Researcher: What is the target, and where does the binder sit?

Modeller: It is the ribosome maturation factor RimM from a Tissierellia bacterium. The site spans several strands and their adjoining loops, mixing hydrophobic and acidic side chains. The structures and binding outcomes here are all computed, not measured.

Researcher: The target sequence is: MIAIGKLVKAVGLKGEIKLYPYSPEPSCYEGCQVFIDGAGYTLDQFRQHKGMGFMKLAGYETIEDIEHLIDQEVFMQRDDITLEEDEYLITELIGTSVVTEDGEKLGLIQDVLSHGGNDILVVQGQEEILIPMVAEFVTDIDLTTGIIVVRLIEGLR

The starting design, a 64-residue minibinder, is: SNNSPIARPGKSLEELMGFPTEVYRERYRSGRMPPAMRAQALAILKAYKDRNPQAAALYRELTQ

In silico complex, binder last:
């Protein structure tokens, strides 16, 4: 289950709900299954405007129908999430092994720090190191083997 | 704050230096910069200090 955003308020009188999306291009589409507080819902309509999402849930037609959903996170099954070739789920990066191009093990990814589309890998080995997630440093990501290959600048240890 | 479940590699460190520099500064000032992380930060910042004012500023802070 992957969190895709948070429901922030009712919109209008017919059960539409404003979503704060966790990514600029959520995988929502008409007919997809979403999960809120452990319960499944069918998405009837989804639209975006000014960086916000707007959802209609099948069979939920009034403010009273959806009031209990406000402030809840919306989840989708991993298999329903569409990723581009250069996109990775942060939950799938956690615990992967980080090695240098020479095969030196640096440690495991413990966390990913994110701000404004910028990501930094927190790698825990004997000591903690930070690796900016950029092509200059991260040369390969293979989640099938659970290995990330990095190129170190002189003195990076 | 941003809770995006998706990460993607950036194109280059130079385009992103503001955020990595901020994180290194926070780690230094909070006493959470082990020797390996400090060596890494210095190596990166030294490579970019002549082209990036934020990198130059932090490089000076770390070497004083």
């Amino acid at each position: 289950m992957i969190a895709i955003g948070k429901l922030v308020k009712a919109v209008g009188l017919k059960g539409e709900i404003k979503l704060y999306p966790y990514s600029p291009e959520p995988s929502c589409y008409e007919g997809c299954q979403v999960f809120i507080d452990g319960a499944g819902y069918t998405l009837d309509q989804f639209r975006q405007h000014k960086g916000m999402g707007f959802m209609k849930l099948a069979g939920y037609e009034t403010i009273e129908d959806i009031e209990h959903l406000i402030d809840q996170e919306v989840f989708m099954q991993r298999d329903d999430i569409t990723l581009e070739e250069d996109e990775y789920l942060i939950t799938e990066l956690i615990g992967t092994s980080v090695v240098t191009e020479d095969g030196e093990k640096l440690g495991l990814i413990q966390d990913v720090l994110s701000h404004g589309g910028n990501d930094i890998l927190v790698v825990q080995g004997q000591e903690e190191i930070l690796i900016p997630m950029v092509a200059e440093f991260v040369t390969d990501i293979d989640l099938t083997t659970g290995i990330i290959v990095v190129r170190l600048i002189e003195g990076l240890r | 704050s941003n809770n995006s479940p998706i990460a993607r590699p950036g194109k280059s460190l130079e385009e992103l230096m503001g955020f990595p520099t901020e994180v290194y500064r926070e780690r230094y000032r909070s006493g959470r910069m082990p020797p390996a992380m400090r060596a890494q930060a210095l190596a990166i910042l030294k490579a970019y200090k002549d082209r990036n004012p934020q990198a130059a500023a932090l490089y000076r802070e770390l070497t004083q």

Every edit is in the binder, and each variant is compared with the incumbent, the best design so far. Take A7->M with R27->L. Strand residue A7 pairs with the backbone of target Y88 and touches I90, D119 and M133. R27, in the first helix, forms a salt bridge with target E128 and touches L130.

Modeller: The pair is predicted to weaken binding greatly and is dropped. No reliable pose emerges, so contacts cannot explain it. Crowding at position 7 and loss of the salt bridge are both plausible.

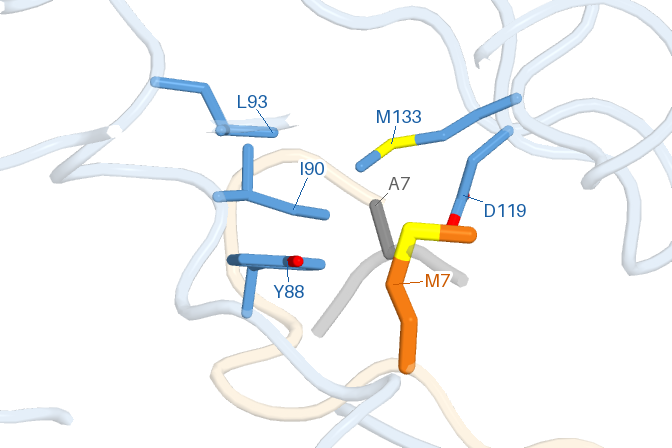
A7->M with target Y88, I90, L93, D119 and M133; the old side chain is gray, the new one orange and the target's residues blue. In every panel, a dashed line is a polar contact in that particular model; the text follows the consensus of the predictions, so the two can differ.

Researcher: What about N2->V, R8->W and F19->H? N2 grazes target G116, strand residue R8 forms a salt bridge with target E87, and helical F19 lies against target L113, S114, H115, N118 and I120.

Modeller: Together they are predicted to weaken binding, so the incumbent stays. V2 gains target I90 and T91, and W8 reaches a patch including Y88, M133, V138 and I141. But the salt bridge goes, and H19 loses L113 and S114. Those losses may outweigh the gains.

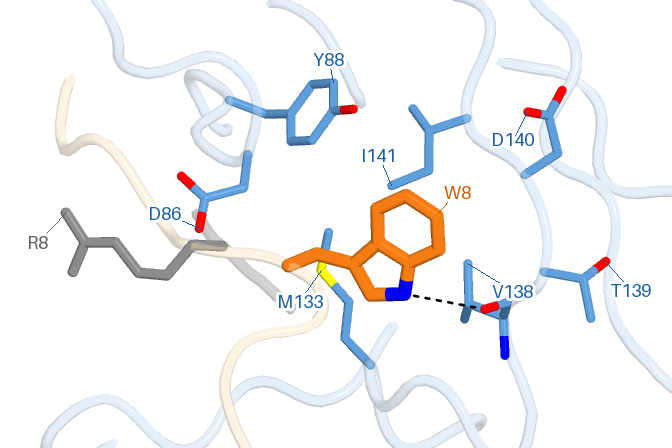
R8->W with target D86, Y88, M133, V138 and I141.

Researcher: And P9->I? This loop proline rests on target Y88 and M133.

Modeller: That edit is predicted to strengthen binding and is carried forward. I9 keeps both contacts, adds target V134, A135, V138 and I141, and forms a backbone hydrogen bond with D86. Isoleucine probably fills this hydrophobic patch better, and it has the backbone NH that proline lacks.

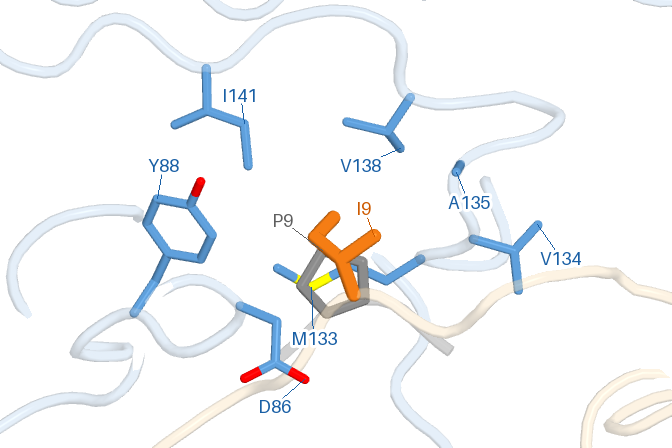
P9->I with target D86, Y88, M133, V134, V138 and I141.

Researcher: How do L16->Q and P34->G fare? L16, in the first helix, touches target N118 and V134, while loop residue P34 only brushes target E127 and E128.

Modeller: They are predicted to strengthen binding, and both join the incumbent. Q16 hydrogen-bonds to target N118, while G34 remains peripheral. An amide may suit that polar neighbour better than leucine, though the edits cannot be separated.

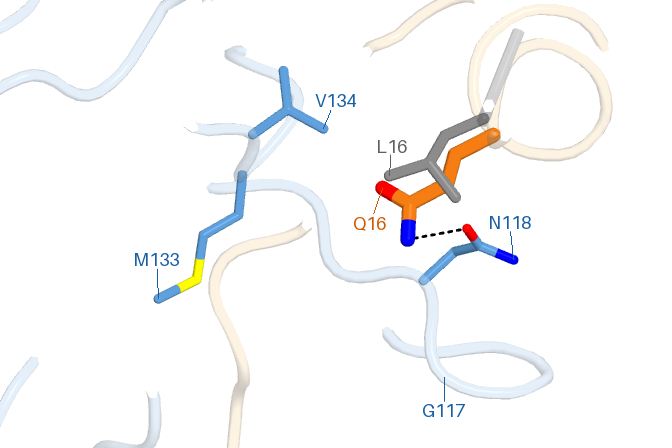
L16->Q with target G117, N118, M133 and V134.

Researcher: Consider A7->F, L13->I and A43->K. A7 still sits by target I90, D119 and M133. In the helices, L13 touches target P132 and F137, and A43 touches target I153.

Modeller: This variant is predicted to weaken binding sharply and is set aside. I13 and K43 keep the old contacts. F7 adds target L93, V112 and S114, but binder S4 and P5 lose contacts with target Y22 and I2. The ring may displace the binder's N-terminal segment.

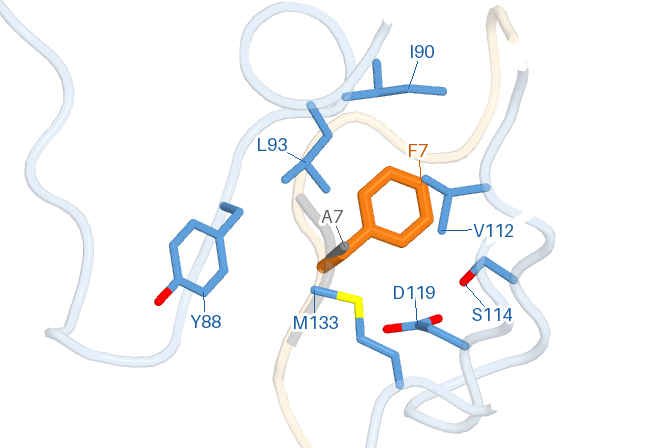
A7->F with target Y88, I90, L93, V112, S114, D119 and M133.

Researcher: What does N3->D do? N3, in the N-terminal loop, leans on target Y22.

Modeller: Predicted binding is essentially unchanged, so N3 stays. D3 touches the same tyrosine, while binder S4 loses its backbone hydrogen bond there. This edge seems tolerant of charge.

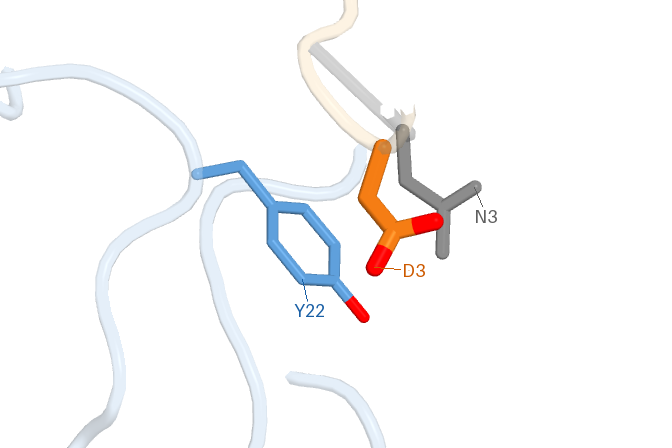
N3->D with target Y22.

Researcher: Now M17->I, P20->L and A39->Q. In the first helix, M17 has no lasting target contact and P20 touches target I120 and P132. A39, in the second, skims target G155 and L156.

Modeller: The set is predicted to strengthen binding, and all three are kept. L20 adds target L130, while I17 and Q39 contribute little contact. Leucine plausibly covers this hydrophobic surface better and favors a helix more than proline does, but its share is not isolated.

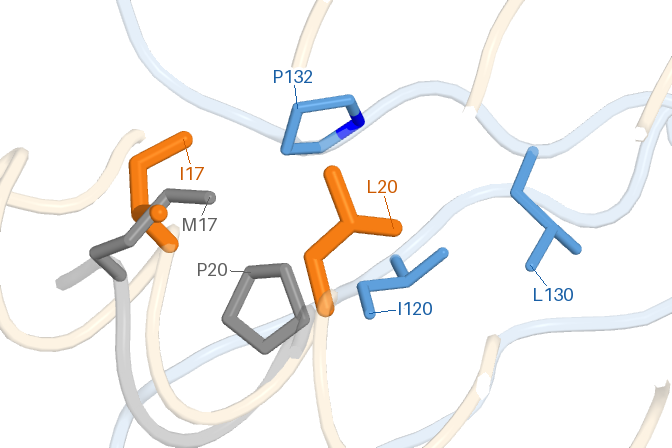
P20->L and M17->I, with target I120, L130 and P132.

Researcher: And I6->Y? This strand residue touches target L83 and E87.

Modeller: Tyrosine is predicted to strengthen binding, making this the incumbent. It retains both contacts and adds target Y22, S23 and L89, while binder R8 gains a hydrogen bond to the Y22 backbone. The ring likely spans a surface that isoleucine only partly covers.

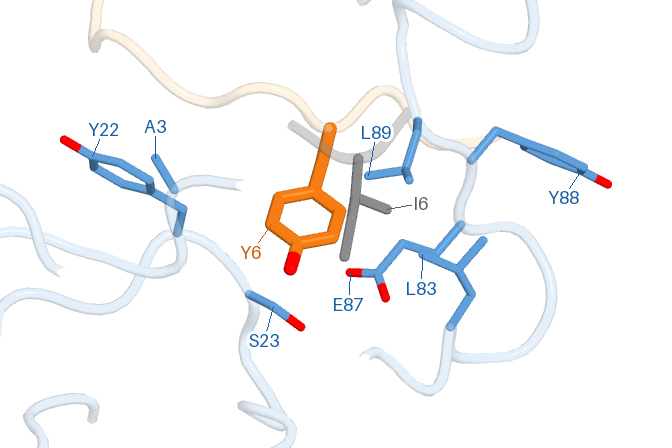
I6->Y with target Y22, S23, L83, E87 and L89.

Researcher: What of A7->V, L13->F and L20->F? A7 now touches target D119 and M133, L13 touches target E136, and L20 covers target I120, L130 and P132.

Modeller: These are predicted to weaken binding and are not kept. V7 adds packing against target Y88 and I90, and F13 moves to P132 and F137. However, F20 loses L130, and binder R8 loses its backbone hydrogen bond to target D119. The extra bulk may unsettle the fit.

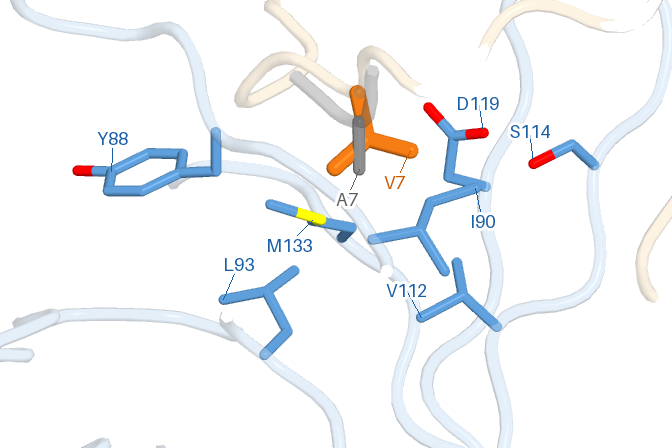
A7->V with target Y88, I90, D119 and M133.

Researcher: How about Y24->F with M37->R? Y24, in the first helix, rests on target L130. M37, in the second, touches target E128 and L130.

Modeller: The pair is predicted to weaken binding substantially, so the incumbent stands. F24 keeps L130, while R37 leaves it and hydrogen-bonds to the E128 backbone. A positive charge near binder R27 could be costly, as could losing the tyrosine hydroxyl; the contacts do not settle it.

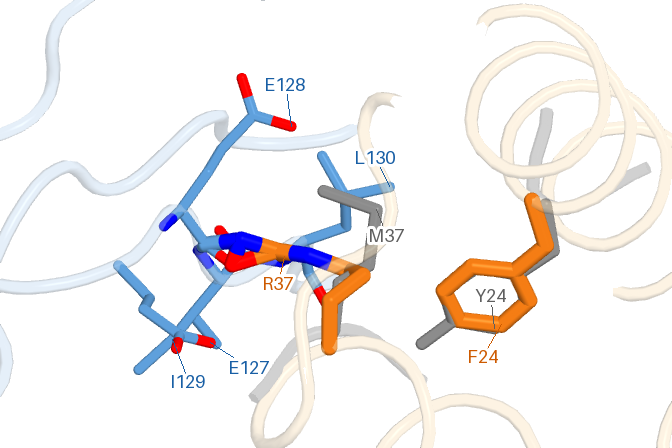
M37->R and Y24->F, with target E127, E128, I129 and L130.

Researcher: And M37->Q alone, at that same spot beside target E128 and L130?

Modeller: It leaves predicted binding about level, and methionine stays. Q37 trades packing for a hydrogen bond to target E128. Since it also leaves L130, losing that contact probably does not by itself explain the preceding result.

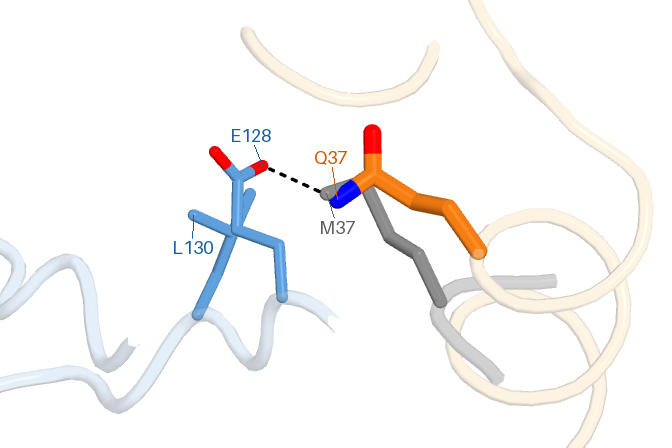
M37->Q with target E128 and L130.

Researcher: Suppose M37->Q comes with N3->R and Q16->E. N3 now only grazes target Y22 and E73. Q16 touches target N118, P132 and V134 and hydrogen-bonds to the D119 and M133 backbones.

Modeller: There is no clear change in predicted binding, and none is adopted. R3 stays marginal and Q37 again bonds to target E128. E16 loses P132 and M133 but keeps the rest, perhaps enough to compensate.

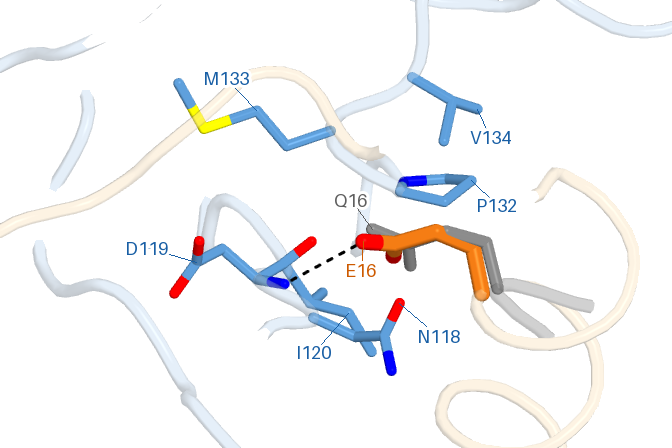
Q16->E with target N118, D119, P132, M133 and V134.

Researcher: What about L13->M, E15->N and Y48->W? L13 touches target E136. Also in the helices, E15 brushes target N118, and Y48 brushes target F137 and I153.

Modeller: Predicted binding holds steady, as does the incumbent. M13 reaches target P132, V134 and F137, and N15 makes a backbone hydrogen bond to N118. W48 finds no stable partner, and binder I44 loses target F137. Gains and losses may cancel.

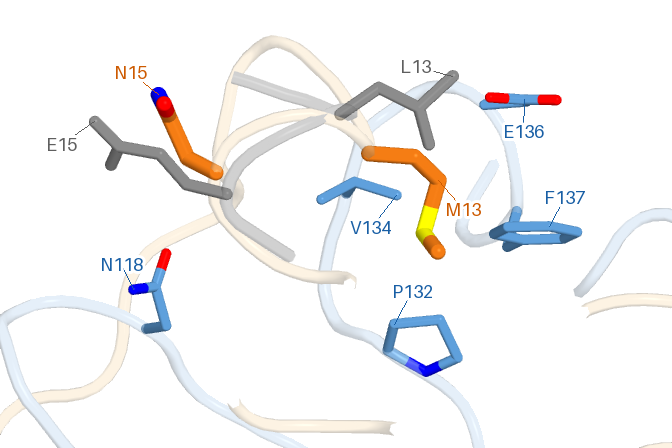
L13->M and E15->N, with target N118, P132, V134, E136 and F137.

Researcher: Take A7->F with R8->V. A7 sits against target D119 and M133, while R8 has its salt bridge to target E87 and hydrogen bonds to Y22 and D119.

Modeller: This is predicted to weaken binding greatly and is discarded. F7 adds packing on target Y88, I90 and L93, but V8 merely touches D86 and E87, without those polar links. Every variant enlarging position 7 fares worse, suggesting limited room, though each also carries other edits.

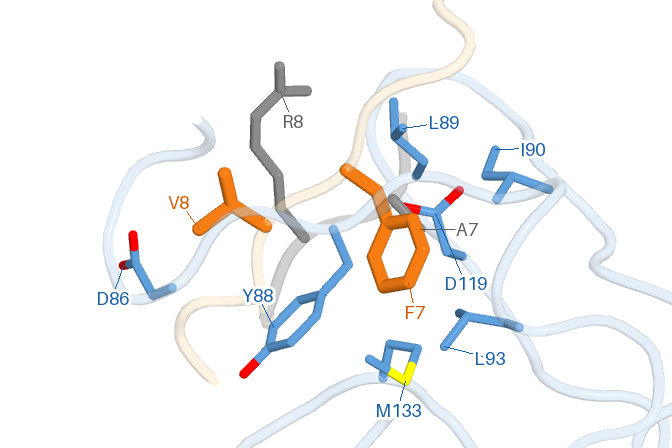
A7->F and R8->V, with target D86, Y88, I90, L93, D119 and M133.

Researcher: And Q39->P? This second-helix residue hardly reaches target G155.

Modeller: The prediction is much the same, so glutamine remains. P39 only skims target I153. Proline can disrupt a helix, but this peripheral position appears to tolerate it.

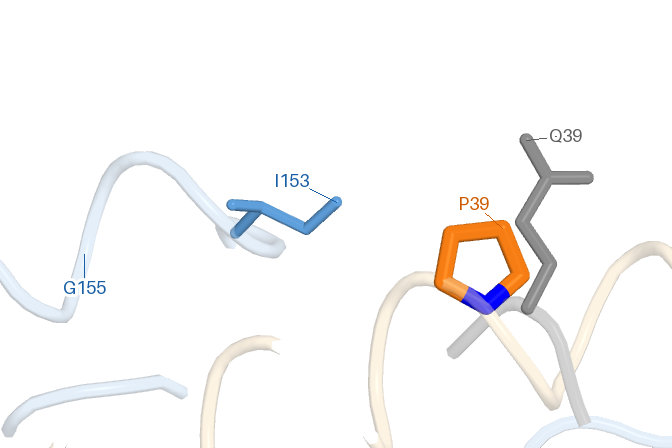
Q39->P with target I153 and G155.

Researcher: What happens with S1->D, R27->A and M37->V? Terminal S1 grazes target S114, H115 and G116. R27 forms the salt bridge with target E128, and M37 touches E128 and L130.

Modeller: The combination is predicted to weaken binding severely and is dropped. D1 barely reaches target Y20, A27 has no steady partner, and V37 keeps only L130. Losing both contacts with E128 is a likely cause, consistent with the earlier variant containing R27->L, although neither isolates the arginine.

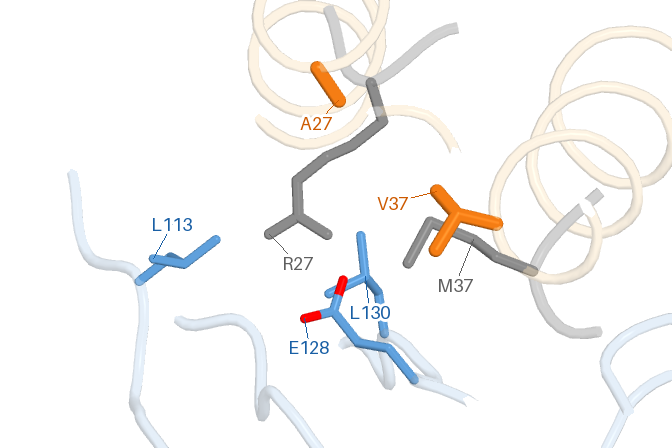
M37->V and R27->A, with target L113, E128 and L130.

Researcher: Which design is best overall?

Modeller: The one carrying I6->Y, P9->I, L16->Q, M17->I, P20->L, P34->G and A39->Q. Together these are predicted to strengthen binding greatly over the start, with a confidently modelled interface.

Its sequence is: SNNSPYARIGKSLEEQIGFLTEVYRERYRSGRMGPAMRQQALAILKAYKDRNPQAAALYRELTQ

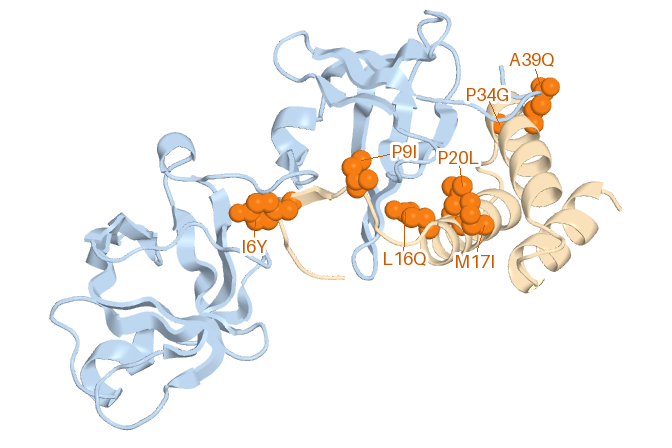
The whole final complex, with the target pale blue, the binder pale orange and side chains that differ from the start as orange spheres.

Researcher: So what does this target want from a binder?

Modeller: The predictions favor a short binder strand paired with target Y88, with an aromatic at position 6 reaching target Y22 and L89, and a branched hydrophobe at 9 against target M133, V134 and V138. These two choices have single-edit support.

Combined edits suggest alanine at binder position 7, and arginines at 8 and 27 for target E87 and E128. They also favor a polar side chain at 16 near target N118, phenylalanine at 19 over target L113 and I120, and leucine at 20 over target I120, L130 and P132. Binder positions 3 and 39 look permissive, and 37 accepts methionine or glutamine.

The modelled results argue against enlarging position 7, removing either salt bridge, or combining Y24->F with M37->R. Extra contacts seem to help only when the existing fit survives.